# A helical minibinder against a grass Rx N-terminal domain

A lone tryptophan, flanked by leucines and arginines, is the landmark of the helical site on this target, an Rx N-terminal domain-containing protein from the grasses (Poaceae). The binder was an 80-residue miniprotein.

Target sequence: MSSHLSALTVSSAREVDAVDEAVEKLASVLDGKGGADEAAARAAAQEVERRTEELMAQLDRLSLVLACWRKKRAKQSAISEG

Starting binder: MSVEEAAEELIEIIKENGDSEAAREFLEEISEEYGENIAADIAIVALIKELNSPGGSHKVLRIILELLAEILEELEEEEQ

Predicted complex (target, then binder):
Amino acid sequence: MSSHLSALTVSSAREVDAVDEAVEKLASVLDGKGGADEAAARAAAQEVERRTEELMAQLDRLSLVLACWRKKRAKQSAISEG
Amino acid sequence: MSVEEAAEELIEIIKENGDSEAAREFLEEISEEYGENIAADIAIVALIKELNSPGGSHKVLRIILELLAEILEELEEEEQ
Repeated sequence: MSSHLSALTVSSAREVDAVDEAVEKLASVLDGKGGADEAAARAAAQEVERRTEELMAQLDRLSLVLACWRKKRAKQSAISEG
Repeated sequence: MSVEEAAEELIEIIKENGDSEAAREFLEEISEEYGENIAADIAIVALIKELNSPGGSHKVLRIILELLAEILEELEEEEQ
């Protein structure tokens, strides 16, 4: 479990990439619209929103795991010196 | 320099350079002088500061995550 911290961190970085890709797609749709692409713009905006929600949930999870990891290492050091 | 001050410096380095190279060198220097646990603490604090910043940048977050993953992988190998 704790051996997966780097993998969880990499997974979080990939979620940031996914949000960036969704934002680029939305920007492309908005630049290309001639008034007929309202559905495409809405779908692209919804995807940005969905990916952002997933990223924030992942980062909240990562923050908690990292905080626990820091506490365990501090506690482990104190025990070793005791 | 405190961990908090170093985290602010890390964020500034990333913003000024727009890539991970200078920030990696900064953390490597910290790791050589103070150890990888301190470098990891700095990256973690920087991540949390950027997440809580109203003007937070996904690019800055991405670079912090990249650097933290590298440090954590090295620390996990040492625990073997």

All structures and outcomes here were computed, so even plausible effects on binding remain unmeasured predictions.

In the starting model, the binder used its third and fourth helices. The target's tryptophan, W69, lay against binder A40, I44, L72 and L75, while binder D41, R62 and E79 formed salt bridges to target R70, D17 and R73, respectively. Every replacement was made in the binder, and each variant was compared with the reference, the best design up to that point.

## E79Q

E79Q left the predicted stability of the complex about unchanged. Near the end of helix 4, the glutamate had paired with target R73, whereas the neutral glutamine only grazed target S2. Binder E76 traded a hydrogen bond to target S6 for one to the backbone of S3, and binder R62 stopped packing against target D17. The peripheral salt bridge seemed dispensable, but the starting design remained the reference.

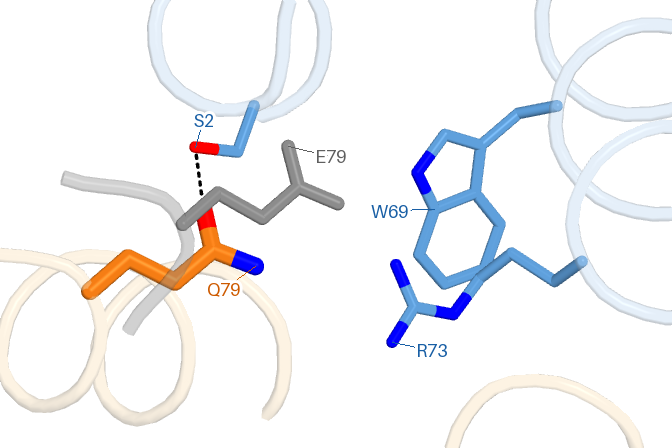
Binder replacement E79Q near target S2, W69 and R73, with the old side chain in gray, the new one in orange and target residues in blue. The close-ups each come from a single predicted structure, whose polar contacts are dashed; the description keeps to bonds found in a majority of the models.

## R62E+A69G

R62E+A69G came out behind in the prediction, and the binder could not be placed reliably. In helix 4, R62 had lain along target A13, V16 and D17, hydrogen-bonding to the A13 backbone and pairing with the D17 carboxylate. Binder A69 had rested on target T9. A glutamate would face a like charge, and a glycine would remove a methyl group while loosening the helix. Either could have been responsible.

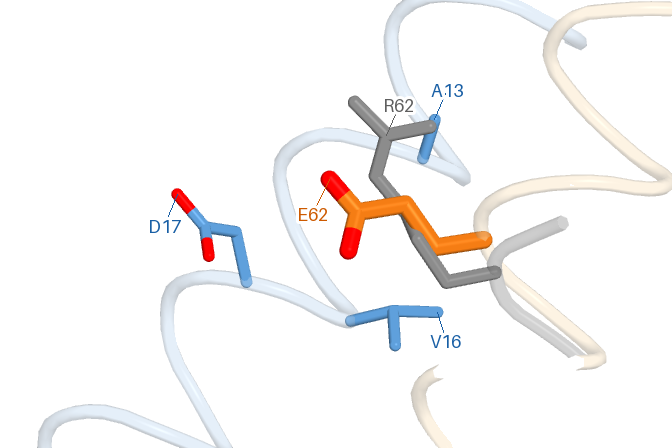
Binder replacement R62E with target A13, V16 and D17.

## L47F

L47F was predicted to stabilize the complex. The leucine, in helix 3, had scarcely reached target L62 and L66, but the phenylalanine packed against both and extended to L59 and S63. Binder L65 lost its own contact with target L59. The larger ring probably filled a hydrophobic stretch that leucine had left poorly covered, and this variant became the reference.

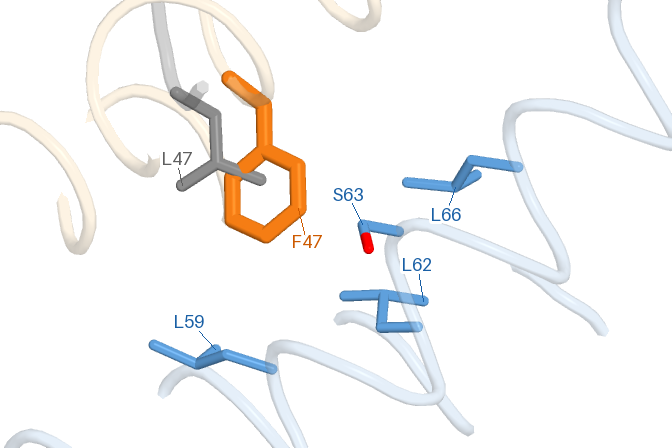
Binder replacement L47F with target L59, L62, S63 and L66.

## R62Y+L65I

R62Y+L65I fell far behind in the prediction and yielded no dependable binding geometry. Tyrosine could not supply the charge with which R62 had met target D17. One helical turn away, L65 had packed against the small target residues T9, S12 and A13. Isoleucine is similarly hydrophobic but branches next to the backbone, which may have fitted that surface poorly. The two effects could not be separated.

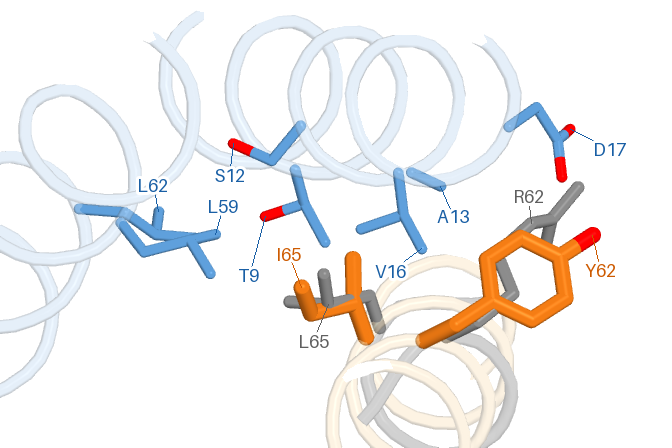
Binder replacements R62Y+L65I with target T9, S12, A13, V16, D17, L59 and L62.

## A69H

The prediction put A69H behind the reference. Where the alanine had simply touched target T9, the histidine packed on target V10 and hydrogen-bonded to S6, while binder E76 lost a hydrogen bond to that same serine. The new contacts therefore brought no net benefit. A bulky polar ring probably suited this close approach of helices less well than a methyl group.

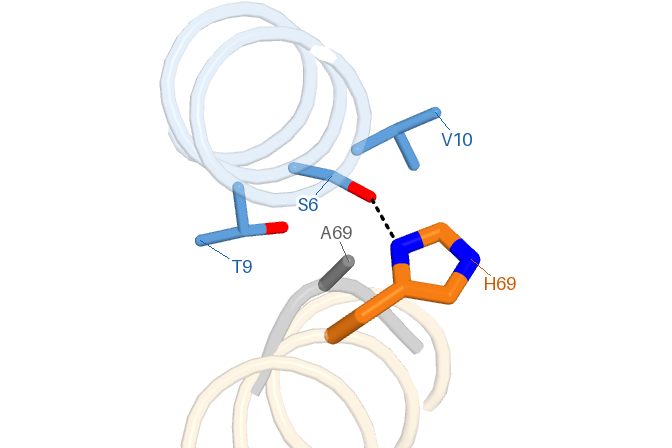
Binder replacement A69H with target S6, T9 and V10.

## L72P+E76K

L72P+E76K was predicted to destabilize the complex severely. In helix 4, L72 had packed against target L5, S6 and W69, but the proline made no lasting contact. The lysine still hydrogen-bonded to target S6 and leaned on W69, although the glutamate's bond to the S6 backbone was gone.

The disturbance spread: binder A40 left target W69, and binder L68 left target T9 and L66, while binder H58 gained a hydrogen bond to target D20. Proline, which disrupts helices, was the likelier cause, though the charge reversal may have contributed.

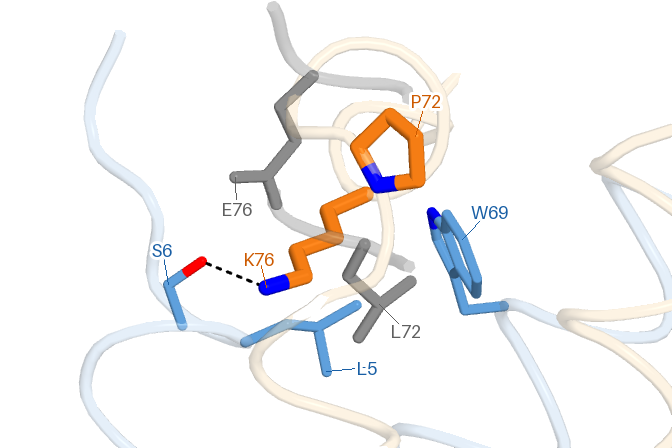
Binder replacements L72P+E76K with target L5, S6 and W69, the old binder superimposed on the new pose.

## E5K+E78A

E5K+E78A came out ahead in the prediction. Neither position 5 in helix 1 nor position 78 in helix 4 had a persistent contact with the target, before or after, so the interface offered no explanation. Removing glutamates from a very acidic binder might have eased its internal repulsion, but neither replacement was tested alone. Both joined L47F in the new reference.

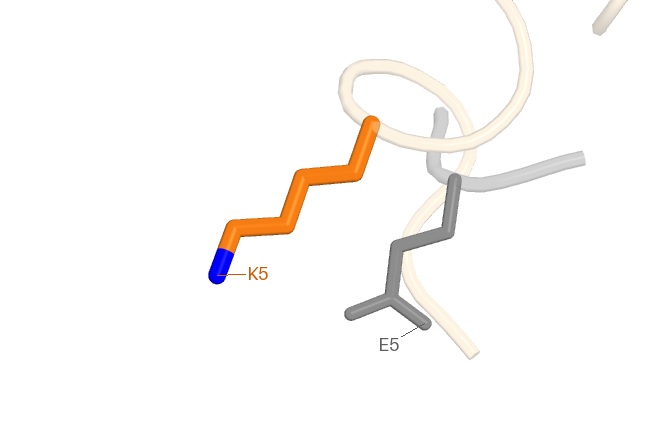
Binder replacement E5K, with no target residue near enough to be drawn.

## D41Y+L72A

With D41Y+L72A, the complex was predicted to be greatly destabilized, and no trustworthy pose emerged. D41, in helix 3, had packed against target R70 and formed a salt bridge with it, a pairing unavailable to tyrosine. Alanine favors helices, but was presumably too short to span target L5, S6 and W69 as L72 had. Both losses could have mattered.

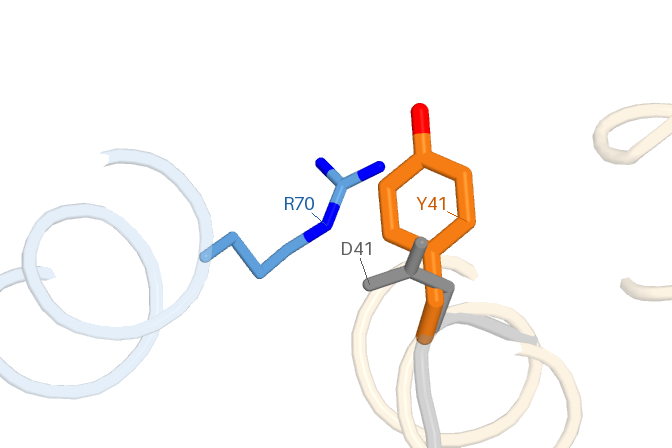
Binder replacement D41Y near target R70, with the variant superimposed on the earlier design's pose.

## L65K+L72I

L65K+L72I came out far behind in the prediction, leaving the binder's position uncertain. Lysine brought a charge to the place where L65 had covered target T9, S12 and A13, none of which could neutralize it. Isoleucine changed the shape of the side chain that had met target L5, S6 and W69. With both leucines replaced, neither could be singled out.

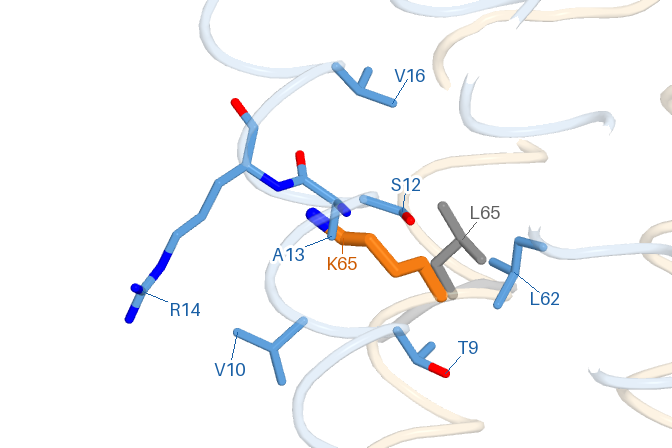
Binder replacement L65K near target T9, S12, A13 and their neighbors, with the variant superimposed on the earlier design's pose.

## D41Y+L72N

A large predicted destabilization followed D41Y+L72N, again without a credible pose. The tyrosine gave up the charge that had paired with target R70. Asparagine is roughly leucine-shaped, but its amide would be a poor partner for the hydrophobic faces of target L5 and W69. Since D41Y never appeared alone, its share of the damage stayed unknown.

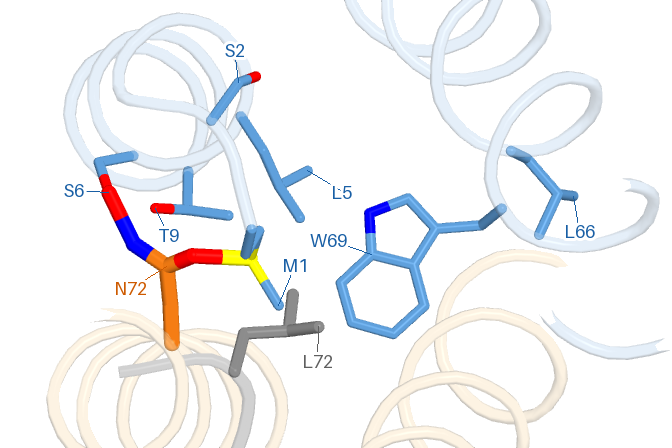
Binder replacement L72N with target L5, S6, W69 and surrounding residues.

## L65T

L65T by itself was predicted to destabilize the complex sharply, and the binder no longer found a well-defined position. Threonine is shorter, more polar and less favorable in a helix than the leucine that had packed on target T9, S12 and A13. This variant showed that altering position 65 was enough to undo the modelled interface. Together with the isoleucine and lysine variants, it suggested a need for leucine's particular reach and hydrophobic shape.

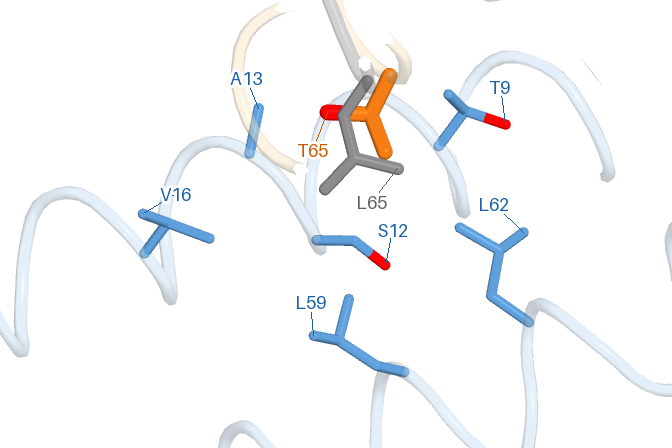
Binder replacement L65T with target T9, S12, A13, V16, L59 and L62.

## D41E+L72I

The prediction placed D41E+L72I far behind the reference. Both new side chains nevertheless kept their partners: the glutamate still packed and paired with target R70, and the isoleucine still touched target L5, S6 and W69.

The changes appeared in their neighbors. Binder L68 lost target T9, and binder E76 exchanged its hydrogen bonds to the backbone of target L5 and S6 for one to that of S3. A longer acid or a differently branched hydrophobe may have nudged the helices out of their best fit, even though both replacements were conservative.

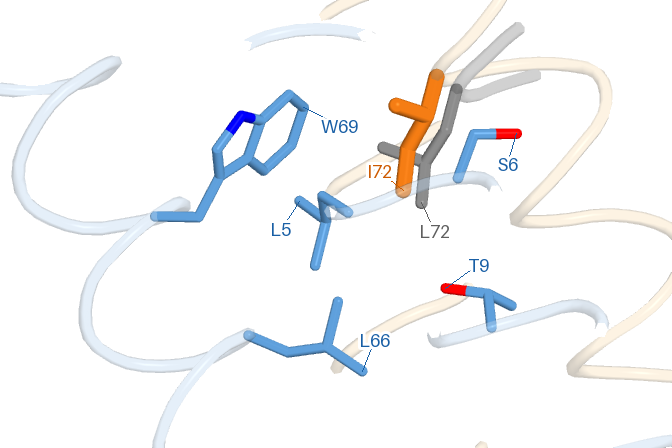
Binder replacement L72I with target L5, S6, T9, L66 and W69.

## L72Y

L72Y alone came out far behind in the prediction, with no convincing placement of the binder. The space that leucine had occupied among target L5, S6 and W69 probably could not take a large ring with a hydroxyl group. Every variant that altered position 72, whether toward a smaller, larger, more polar or differently branched residue, had fared much worse, although only this one isolated the position.

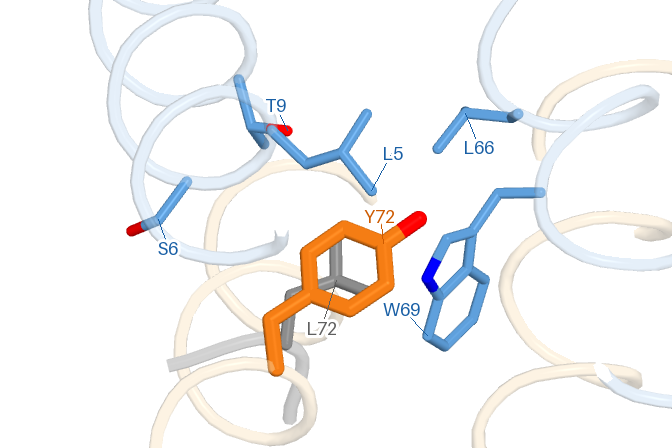
Binder replacement L72Y with target L5, S6, T9, L66 and W69.

## L75I

L75I was predicted to stabilize the complex. Late in helix 4, both the leucine and the isoleucine packed against target W69, and no other contact changed, so the contacts did not account for the gain. The isoleucine may simply have sat more snugly against the indole ring. It was carried into the new reference.

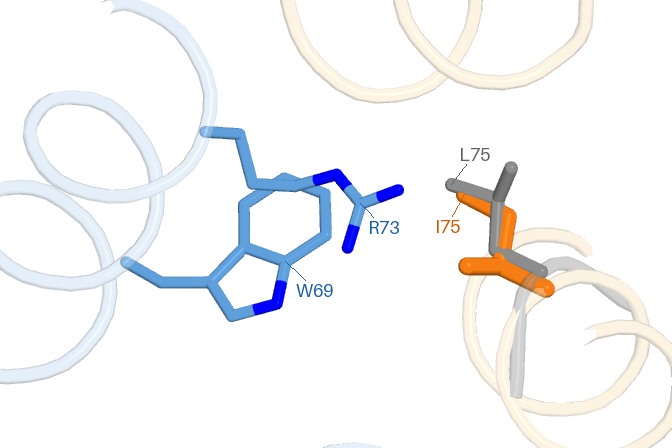
Binder replacement L75I with target W69 and R73.

## R62K

In the prediction, R62K came out behind. Lysine preserved the salt bridge to target D17 and the packing on A13 and V16, but lacked arginine's hydrogen bond to the A13 backbone. New packing of binder H58 on target L55, and of binder L65 on target L62, did not compensate. Charge alone seemed insufficient, probably because arginine's broad guanidinium group could engage the carboxylate and the backbone at once.

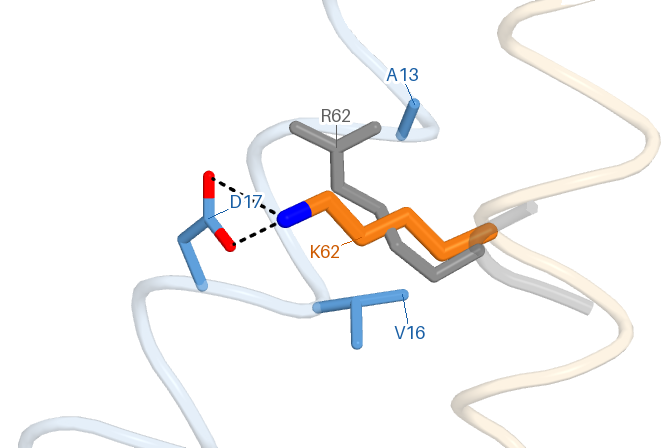
Binder replacement R62K with target A13, V16 and D17.

## S20P+R62K

S20P+R62K was predicted to destabilize the complex. Position 20, in helix 2, had no steady contact with the target as either serine or proline. The lysine again kept target A13, V16 and D17 as partners while losing the backbone hydrogen bond, and binder L65 again picked up target L62. The result resembled that of R62K alone, so the proline provided no evident rescue.

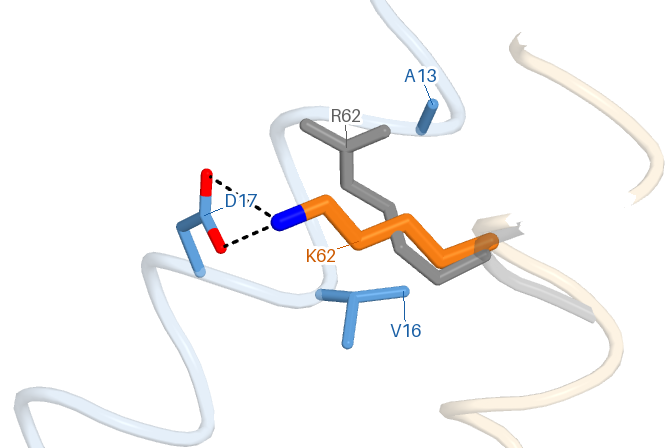
Binder replacement R62K, from the S20P+R62K variant, with target A13, V16 and D17.

## The resulting design

The best design carried E5K+L47F+L75I+E78A. It came out far ahead of the starting binder in the prediction, with a confidently modelled interface.

Final binder: MSVEKAAEELIEIIKENGDSEAAREFLEEISEEYGENIAADIAIVAFIKELNSPGGSHKVLRIILELLAEILEEIEEAEQ

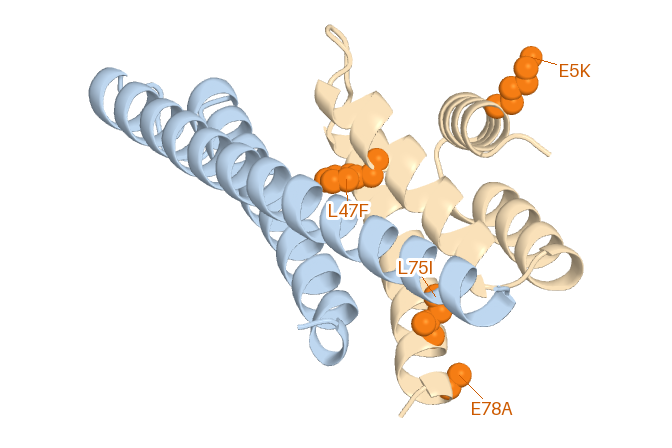
The whole final complex, with the target in pale blue, the binder in pale orange and the side chains that differ from the start as orange spheres.

## What the target wants

The predictions favored a closely fitted hydrophobic core. Binder positions 65 and 72 were best as leucines, the first against target T9, S12 and A13, the second among target L5, S6 and W69. Phenylalanine was preferred at binder position 47, covering target L59, L62, S63 and L66, and isoleucine at 75, against target W69. Alanine remained the best choice at binder position 69. Binder A40, I44, L51 and L68 completed the packing but were never varied.

Among the polar contacts, the predictions favored arginine at binder position 62, reaching both target D17 and the A13 backbone. Binder D41 opposite target R70, and binder E76 beside target L5 and S6, looked worth keeping, though neither was changed alone. The charge on binder E79 appeared optional.

The predictions argued against replacing binder L65 or L72, even conservatively, against proline in the contacting part of helix 4, against histidine at position 69, and against treating lysine as equivalent to arginine at 62. Extra bulk helped in the models where the original side chain had barely reached a hydrophobic surface, but not where the fit was already close.